Scientist: The target is the archaeal transcription elongation factor Spt5.

Target sequence: MLFIIKVTTNKEEKAMEMIEDRVVKKGLNVYAIARPHGLRGYIILEAAERESAEEAAFNLPYVKGIIGKTVTYEEIKNMIEPKIEDIKIEVGDIVEMIGQTFKGEKAKVTRIDKQKGEVVVSLLGASVPIPVTVKIDNIKVIRREEKEEEKEEEAKDSKSLGDELSEEFQ

Starting binder: GRYLPNVRAELYLRDAKEPRRFVAEEVIYDRKSPFVRVRAGGTTILIRKENLVLDPDALARLEAQ

Structure prediction before any mutation:
């Protein structure tokens, strides 16, 4: 269950620390606490039930209380997923083109324009370097893992399976 | 705490059907806490260690610190 907690503006991280300390000391069933980007004065908390969330947030400095009903992940995902300009892409990264133009082609990043959210890539499938400027959301970083090959999903090592749609990663 | 920049991470939220994948700018790990702090793009997330999956190389580097 996801809850929105009102906190003192600009004290979001201190409020998270105080809630974390209480969760640990009392053994509360709280699984995650998030400070969303682009929203001040609020944090998001995941707990097994409302009682655990209320006890985690009760009578703490900077914590004003839980507001409203629970929310779903879909309602808040835009506030907790990284912005495009905050995604780390570096010159030399290998990427796959996922936009309509050049879909499926692999390329090497040659230049990054963070202000425009664009990158210049050189297509790897051509014998002559072909520079292409694309938006960051039309590429997927596929950096070469050196030990690669473990195609086996290690999902059986996961403690629990979440459900859902990932817009940044599939 | 211990610090790793630019680490691929998967977050398992119980209300989400699939893990959330992203590149964390910072992962701050404290052996005494059940929580890990993860930062990406102005978002800060404290999450239980068992609900965060790091790249094996990143985890080994984190534990070696």
């Amino acid at each position: 269950m996801l809850f929105i907690i009102k906190v003192t503006t600009n004290k979001e991280e201190k409020a998270m620390e105080m809630i974390e300390d209480r969760v640990v000391k009392k053994g509360l069933n709280v699984y995650a606490i998030a400070r969303p980007h682009g929203l001040r004065g609020y944090i998001i908390l995941e707990a097994a039930e409302r009682e655990s969330a209320e006890e985690a947030a009760f009578n703490l400095p900077y914590v004003k209380g839980i507001i409203g009903k629970t929310v779903t992940y879909e309602e808040i995902k835009n506030m907790i997923e990284p912005k495009i300009e905050d995604i780390k892409i570096e010159v030399g990264d290998i990427v796959e083109m996922i936009g309509q133009t050049f879909k499926g082609e692999k390329a090497k990043v040659t230049r990054i324009d963070k202000q425009k959210g664009e990158v210049v890539v050189s297509l790897l499938g051509a014998s002559v370097p072909i520079p292409v400027t694309v938006k960051i959301d039309n590429i997927k970083v596929i950096r070469r893992e050196e030990k690669e090959e473990e195609k086996e999903e290690e999902a059986k090592d996961s403690k629990s399976l979440g459900d859902e749609l990932s817009e940044e990663f599939q | 705490g211990r610090y790793l920049p630019n680490v691929r991470a998967e977050l398992y939220l119980r209300d989400a059907k699939e893990p959330r994948r992203f590149v964390a700018e910072e992962v701050i790990y404290d052996r005494k806490s059940p929580f890990v702090r993860v930062r990406a793009g102005g978002t800060t997330i404290l999450i239980r260690k068992e609900n965060l999956v790091l790249d094996p190389d990143a985890l080994a580097r984190l534990e070696a610190q």

Colleague: All the structures and binding outcomes here are computational predictions, not measurements.

Scientist: What do R14H and K17N do in the binder's loop?

Colleague: They are predicted to be neutral, so the starting binder remains the baseline. Like Arg14, His14 rests against the target's Tyr31 and keeps a backbone hydrogen bond to its Glu46, which needs no particular side chain. Binder position 17 makes no lasting contact either way.

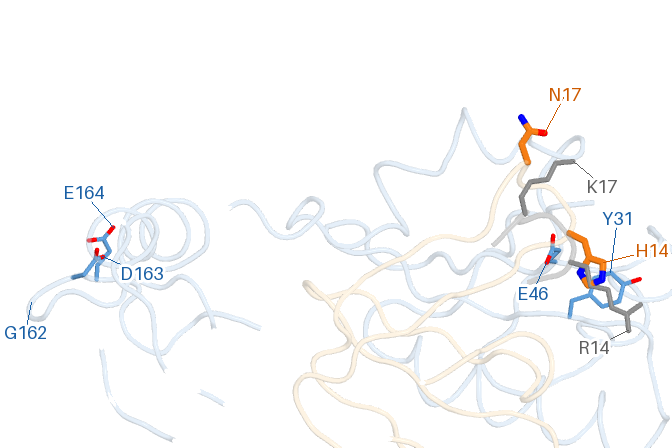
R14H and K17N near the target's Tyr31 and Glu46, with old side chains gray, new ones orange and target residues blue. These views use one predicted model apiece and draw its polar contacts as dashes; the description keeps to bonds found in a majority of the models.

Scientist: And L46E with I47T, in the fourth strand?

Colleague: That pair is predicted to be deleterious. The binder's Leu46 lies against the target's Met16, Glu20 and Ile33. Glutamate keeps Met16 and the backbone pairing with Ile33, but puts a negative charge beside Glu20, which probably repels it. Binder position 47 also trades contact with the target's Ala32 for a hydrogen bond to the Tyr31 backbone, so either swap could contribute.

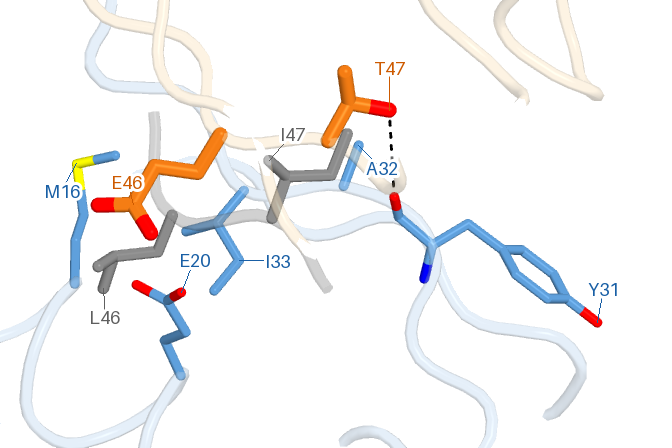
L46E and I47T with the target's Met16, Glu20, Tyr31, Ala32 and Ile33.

Scientist: How about R21A and I45V, in the second and fourth strands?

Colleague: The prediction is neutral. Binder position 21 has no stable contact, and Val45, like the slightly larger isoleucine, only grazes the target's Ile33 and Ala34.

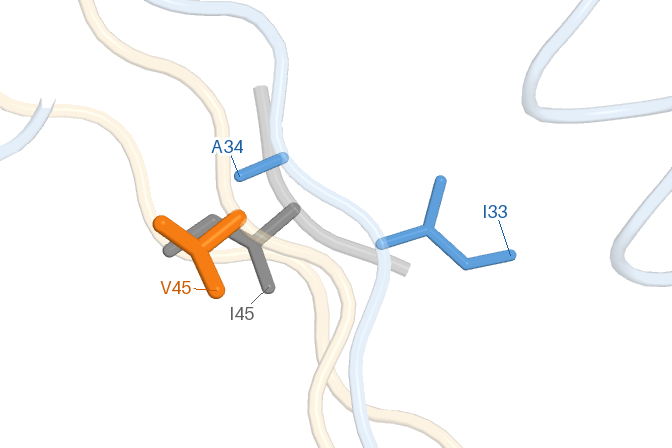
I45V beside the target's Ile33 and Ala34.

Scientist: What about the loop swaps E18L and E50W?

Colleague: They are predicted to be deleterious. Neither position holds on to the target before or after, and although the binder shifts, the contacts don't explain the loss.

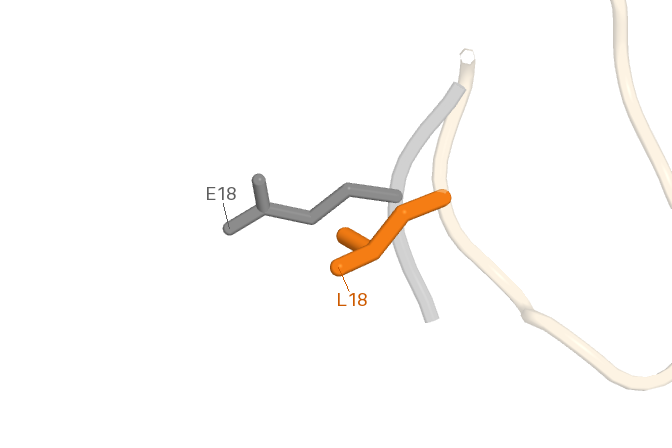
E18L, with the old binder overlaid on the new pose and no target residue close enough to draw.

Scientist: Suppose the design has K17G in the loop and T43N in the fourth strand?

Colleague: It comes out neutral in the prediction. The binder's Thr43 touches the target's Ile80 and hydrogen bonds to its backbone. Asparagine, also small and polar, does both and reaches the target's Pro36 and the His37 backbone, with no evident gain. The binder's Gly17 makes no regular contact.

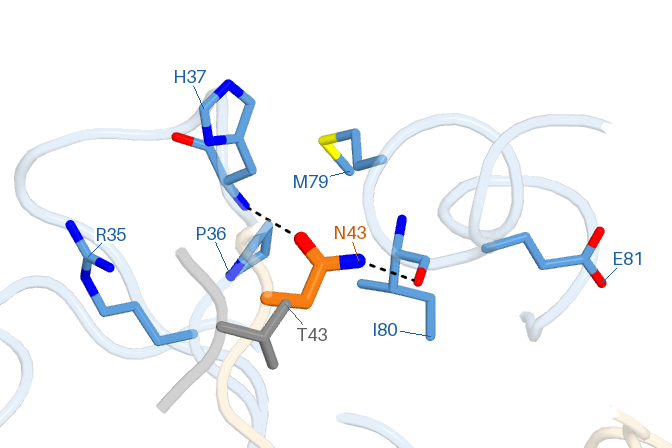
T43N among the target's Pro36, His37 and Ile80.

Scientist: And F22L, in the second strand, with I45V?

Colleague: These are predicted to be neutral, though the binder moves. Its Leu22 meets the target's Pro82 as phenylalanine does, suggesting that this hydrophobic contact needs no aromatic ring. Binder Val45 again just skims the target.

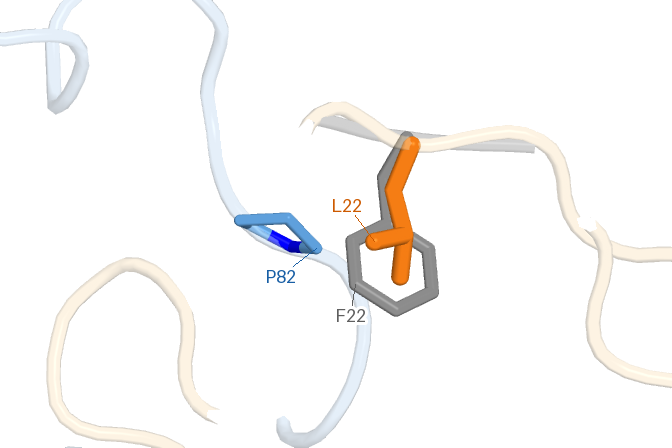
F22L by the target's Pro82, with the old binder overlaid on the new pose.

Scientist: What happens with L13M and A16Q in the loop?

Colleague: The predicted effect is neutral. The binder repositions, and its Met13 keeps leucine's contact with the target's Tyr73 but not with Glu46. Binder Gln16 only brushes Tyr73, where alanine sits snugly, and binder Asp15 loses the target's Leu2 and Glu46. The contacts don't show why this costs so little.

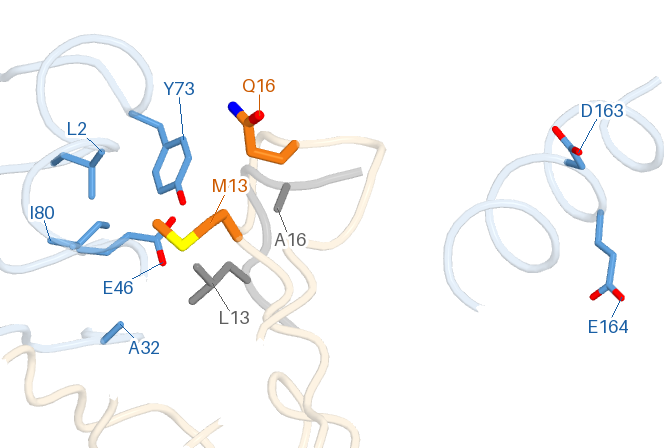
L13M and A16Q near the target's Leu2, Glu46, Tyr73 and Ile80.

Scientist: How do R21Q and F35E fare, in the second and third strands?

Colleague: They are predicted to be deleterious. The binder's Phe35 covers Glu20, Val23 and Val24 on a target helix. Glutamate loses the valines and brings like charge to Glu20, while the binder shifts and its Ser33 loses a hydrogen bond to that residue. Binder position 21 stays out of contact, making F35E the likelier cause.

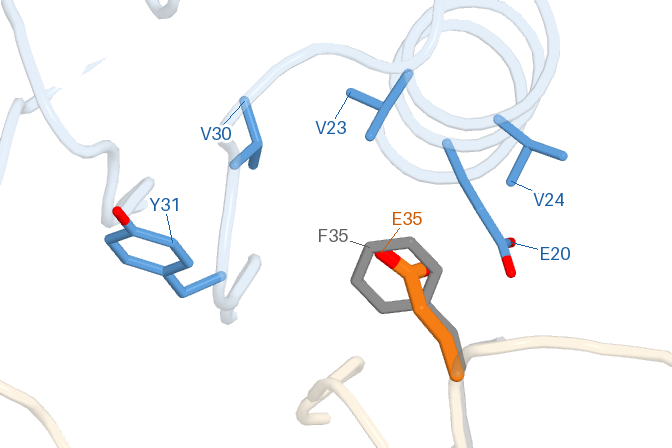
F35E facing the target's Glu20, Val23 and Val24.

Scientist: And D15G in the loop, with P56R in the helix?

Colleague: Neutral is the prediction. The binder's Gly15 gives up aspartate's contact with the target's Leu2 but retains the backbone hydrogen bond to Glu46, so the side chain seems dispensable. Binder position 56 doesn't engage the target.

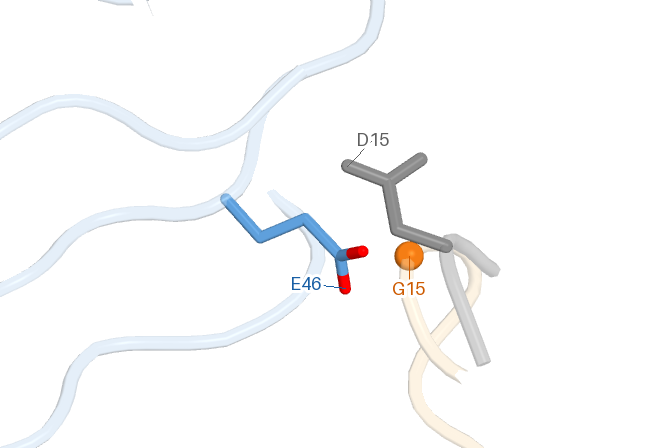
D15G beside the target's Glu46, with the old binder overlaid on the new pose.

Scientist: What about Y12Q and L13M, neighbors in the loop?

Colleague: This design is predicted to be beneficial and becomes the baseline. The binder's Met13 keeps leucine's contacts with the target's Glu46 and Tyr73 and extends to Ile80, a hydrophobic partner suited to its long, flexible side chain. Binder position 12 has no persistent contact, but L13M brings no gain alongside A16Q, so methionine can't take sole credit.

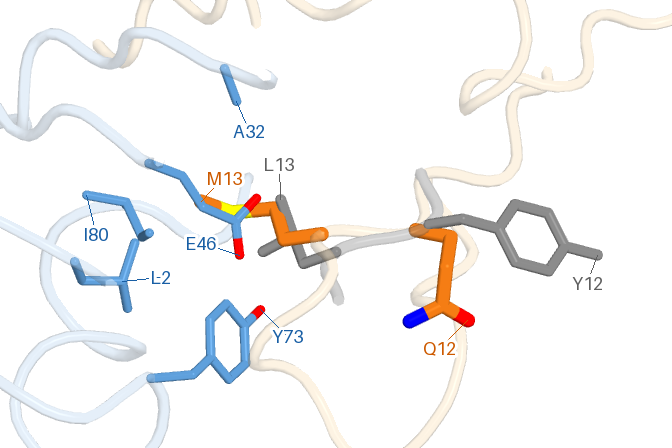
Y12Q and L13M near the target's Glu46, Tyr73 and Ile80, with the old binder overlaid on the new pose.

Scientist: From there, what do E25D and I45R do in the second and fourth strands?

Colleague: They are predicted to be strongly deleterious. The binder's shorter Asp25 loses the salt bridge that Glu25 makes with the target's Lys88 in this baseline. Binder Arg45 hydrogen bonds to the target's Ile80 backbone, but is bulky and charged for a spot bordered by Ile33, Ala34 and Ile80. Crowding may be why binder Met13 loses Glu46 and Ile80.

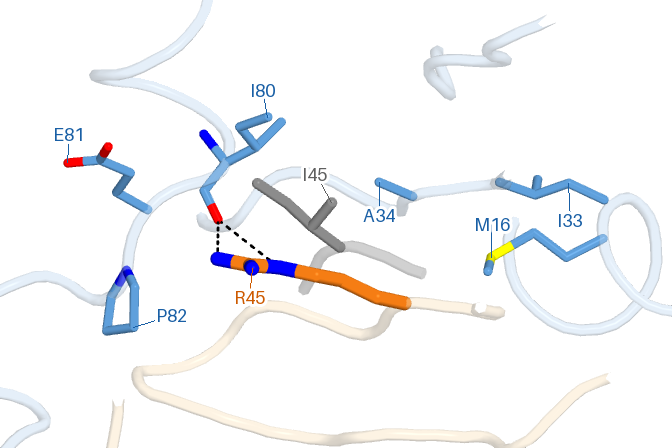
I45R among the target's Ile33, Ala34, Ile80 and Pro82.

Scientist: And A16S in the loop, with R39Q in the third strand?

Colleague: The predicted result is deleterious. The binder's Ser16 loses alanine's contact with the target's Tyr73, and uncharged Gln39 gives up arginine's salt bridge to the target's Glu13. Since A16Q loosens the Tyr73 contact in a neutral design, the salt bridge may matter more.

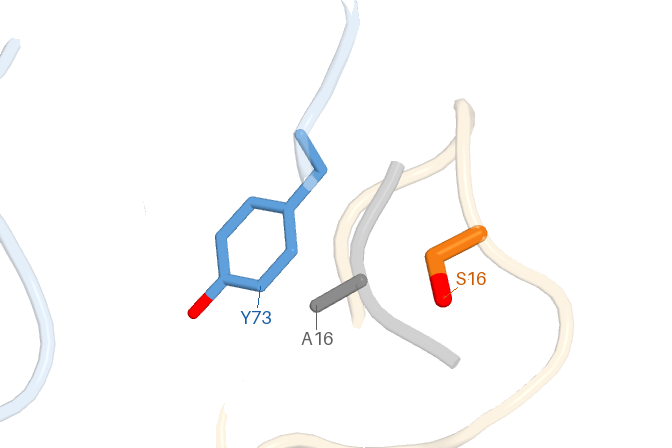
A16S near the target's Tyr73.

Scientist: What if those same regions carry A16F and F35H?

Colleague: That is predicted to be severely deleterious. The binder's more polar His35 hydrogen bonds to the target's Val30 backbone but leaves Glu20, Val23 and Val24. Binder Phe16 still touches the target's Tyr73, yet Met13 loses Tyr73 and Ile80, perhaps displaced by the larger ring. Both swaps could be costly.

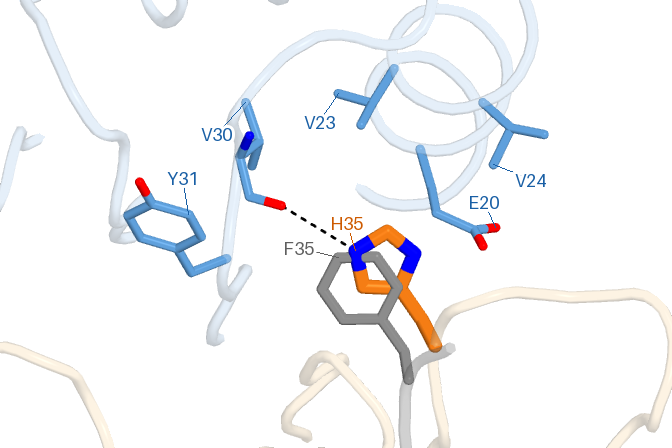
F35H with the target's Glu20, Val23, Val24 and Val30.

Scientist: How about L46K in the fourth strand and R61S in the helix?

Colleague: They are predicted to be neutral. The binder's Lys46 keeps the target's Met16 and the backbone pairing with Ile33, and forms a salt bridge with Glu20, possibly offsetting leucine's lost packing. Together with L46E, this suggests that the site tolerates positive charge better than negative. Binder position 61 has no lasting contact.

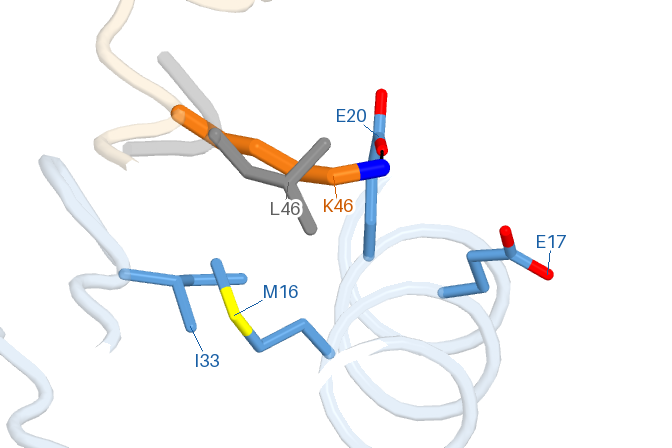
L46K beside the target's Met16, Glu20 and Ile33.

Scientist: And P5Y in the first strand, with R61V?

Colleague: The pair is predicted to be beneficial, and both swaps join the baseline. Neither position makes a sustained contact with the target, so the interface doesn't explain it. Tyrosine generally suits a strand better than proline, but an effect on the binder's fold is only a guess.

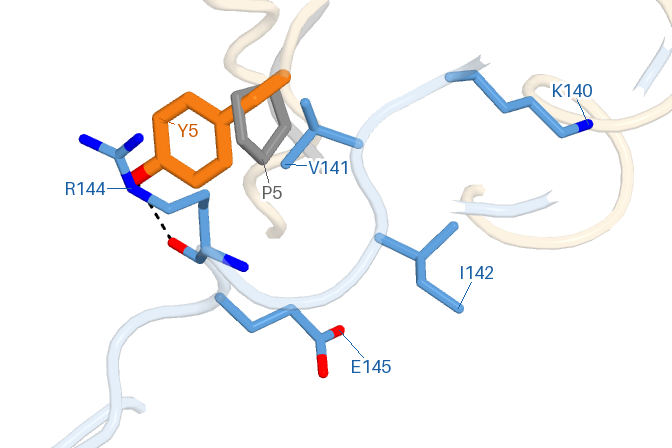
P5Y near the target's Lys140, Val141 and Ile142.

Scientist: What comes of M13L with T43N?

Colleague: The design is predicted to be deleterious. Both the binder's Met13 and Thr43 touch the target's Ile80, and neither replacement does. Leu13 keeps the target's Glu46 and Tyr73, while Asn43 hydrogen bonds to its His37 backbone. In the earlier neutral design, Asn43 still reaches Ile80, so uncovering that residue is a plausible cause.

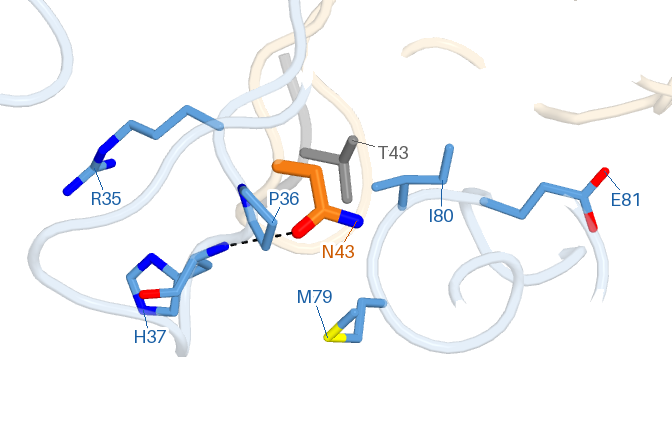
T43N with the target's Pro36, His37 and Ile80.

Scientist: And E25D with R48F, in the fourth strand?

Colleague: The prediction for these is deleterious. The binder's Arg48 hydrogen bonds to the backbone of the target's Leu28 and Val30 and pairs with Tyr31. Phenylalanine, with no side-chain donors, only leans on Tyr31. Binder Asp25 touches the target's Lys88, where glutamate merely skirts Asp86. The lost hydrogen bonds seem the likelier cause, though E25D isn't tested alone.

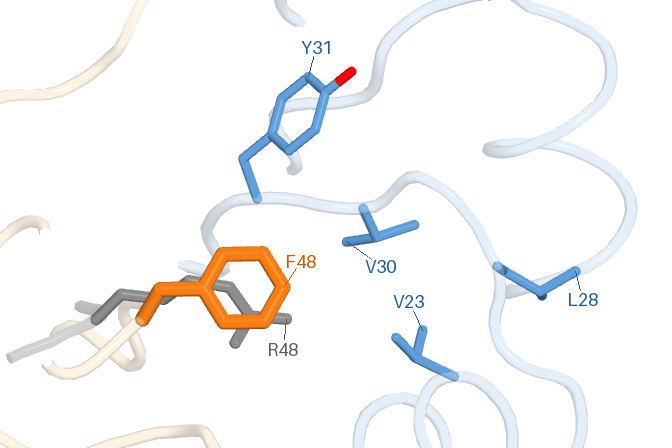
R48F beside the target's Leu28, Val30 and Tyr31.

Scientist: What about G1N at the amino terminus and V23R in the second strand?

Colleague: They are predicted to be beneficial and are carried forward. The binder's Val23 scarcely reaches the target's Ile84 and Ile87, whereas the long, positive arginine forms a salt bridge with its Asp137. Binder position 1 stays out of contact, so that bridge is the probable, though not isolated, source of the gain.

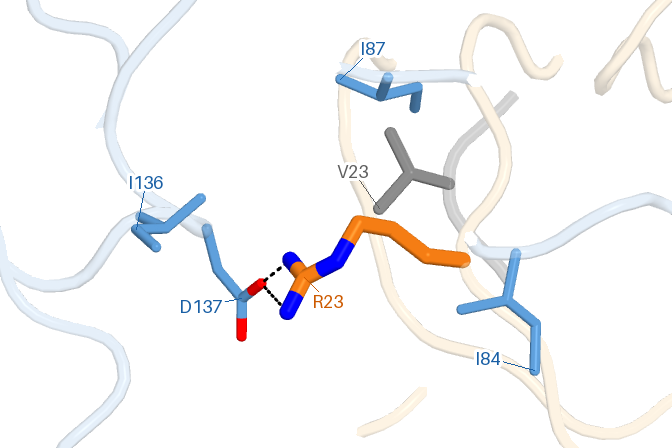
V23R with the target's Ile84, Ile87, Ile136 and Asp137.

Scientist: Which design is best overall?

Colleague: That one, combining G1N, P5Y, Y12Q, L13M, V23R and R61V. It is predicted to bind far better than the start, with a confidently modelled interface.

Final binder: NRYLYNVRAELQMRDAKEPRRFRAEEVIYDRKSPFVRVRAGGTTILIRKENLVLDPDALAVLEAQ

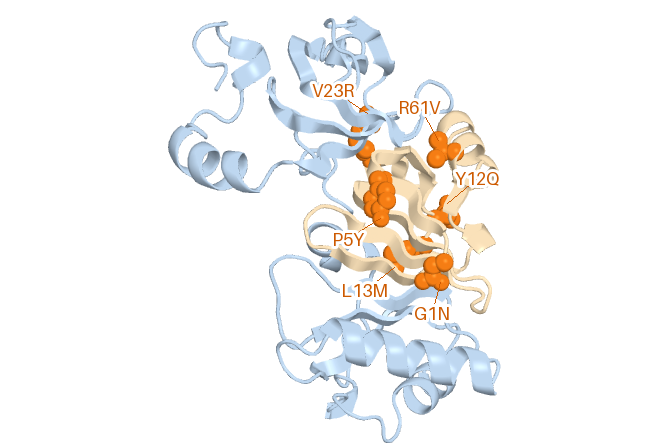
The final complex, with the target pale blue, the binder pale orange and side chains that differ from the start as orange spheres.

Scientist: So what does this target want from a binder?

Colleague: The predictions favor a strand whose positions 44, 46 and 48 pair with the backbone of the target's Arg35, Ile33 and Tyr31. Around it, they favor hydrophobic binder side chains: Phe35 over the target's Val23 and Val24, Met13 and the partly polar Thr43 against Ile80, small Ala16 by Tyr73, and phenylalanine or leucine at 22 against Pro82. Binder position 46 accepts leucine or lysine, and 45 isoleucine or valine.

They also favor binder arginines: Arg39 at the target's Glu13, Arg23 at Asp137, and Arg48 donating hydrogen bonds to the backbone of Leu28 and Val30. Since the swaps come in pairs, these preferences are inferences. The predictions argue against acidic residues near the target's Glu20, polar replacements for the binder's Phe35, a bulky charge at binder position 45, and leaving the target's Ile80 uncovered.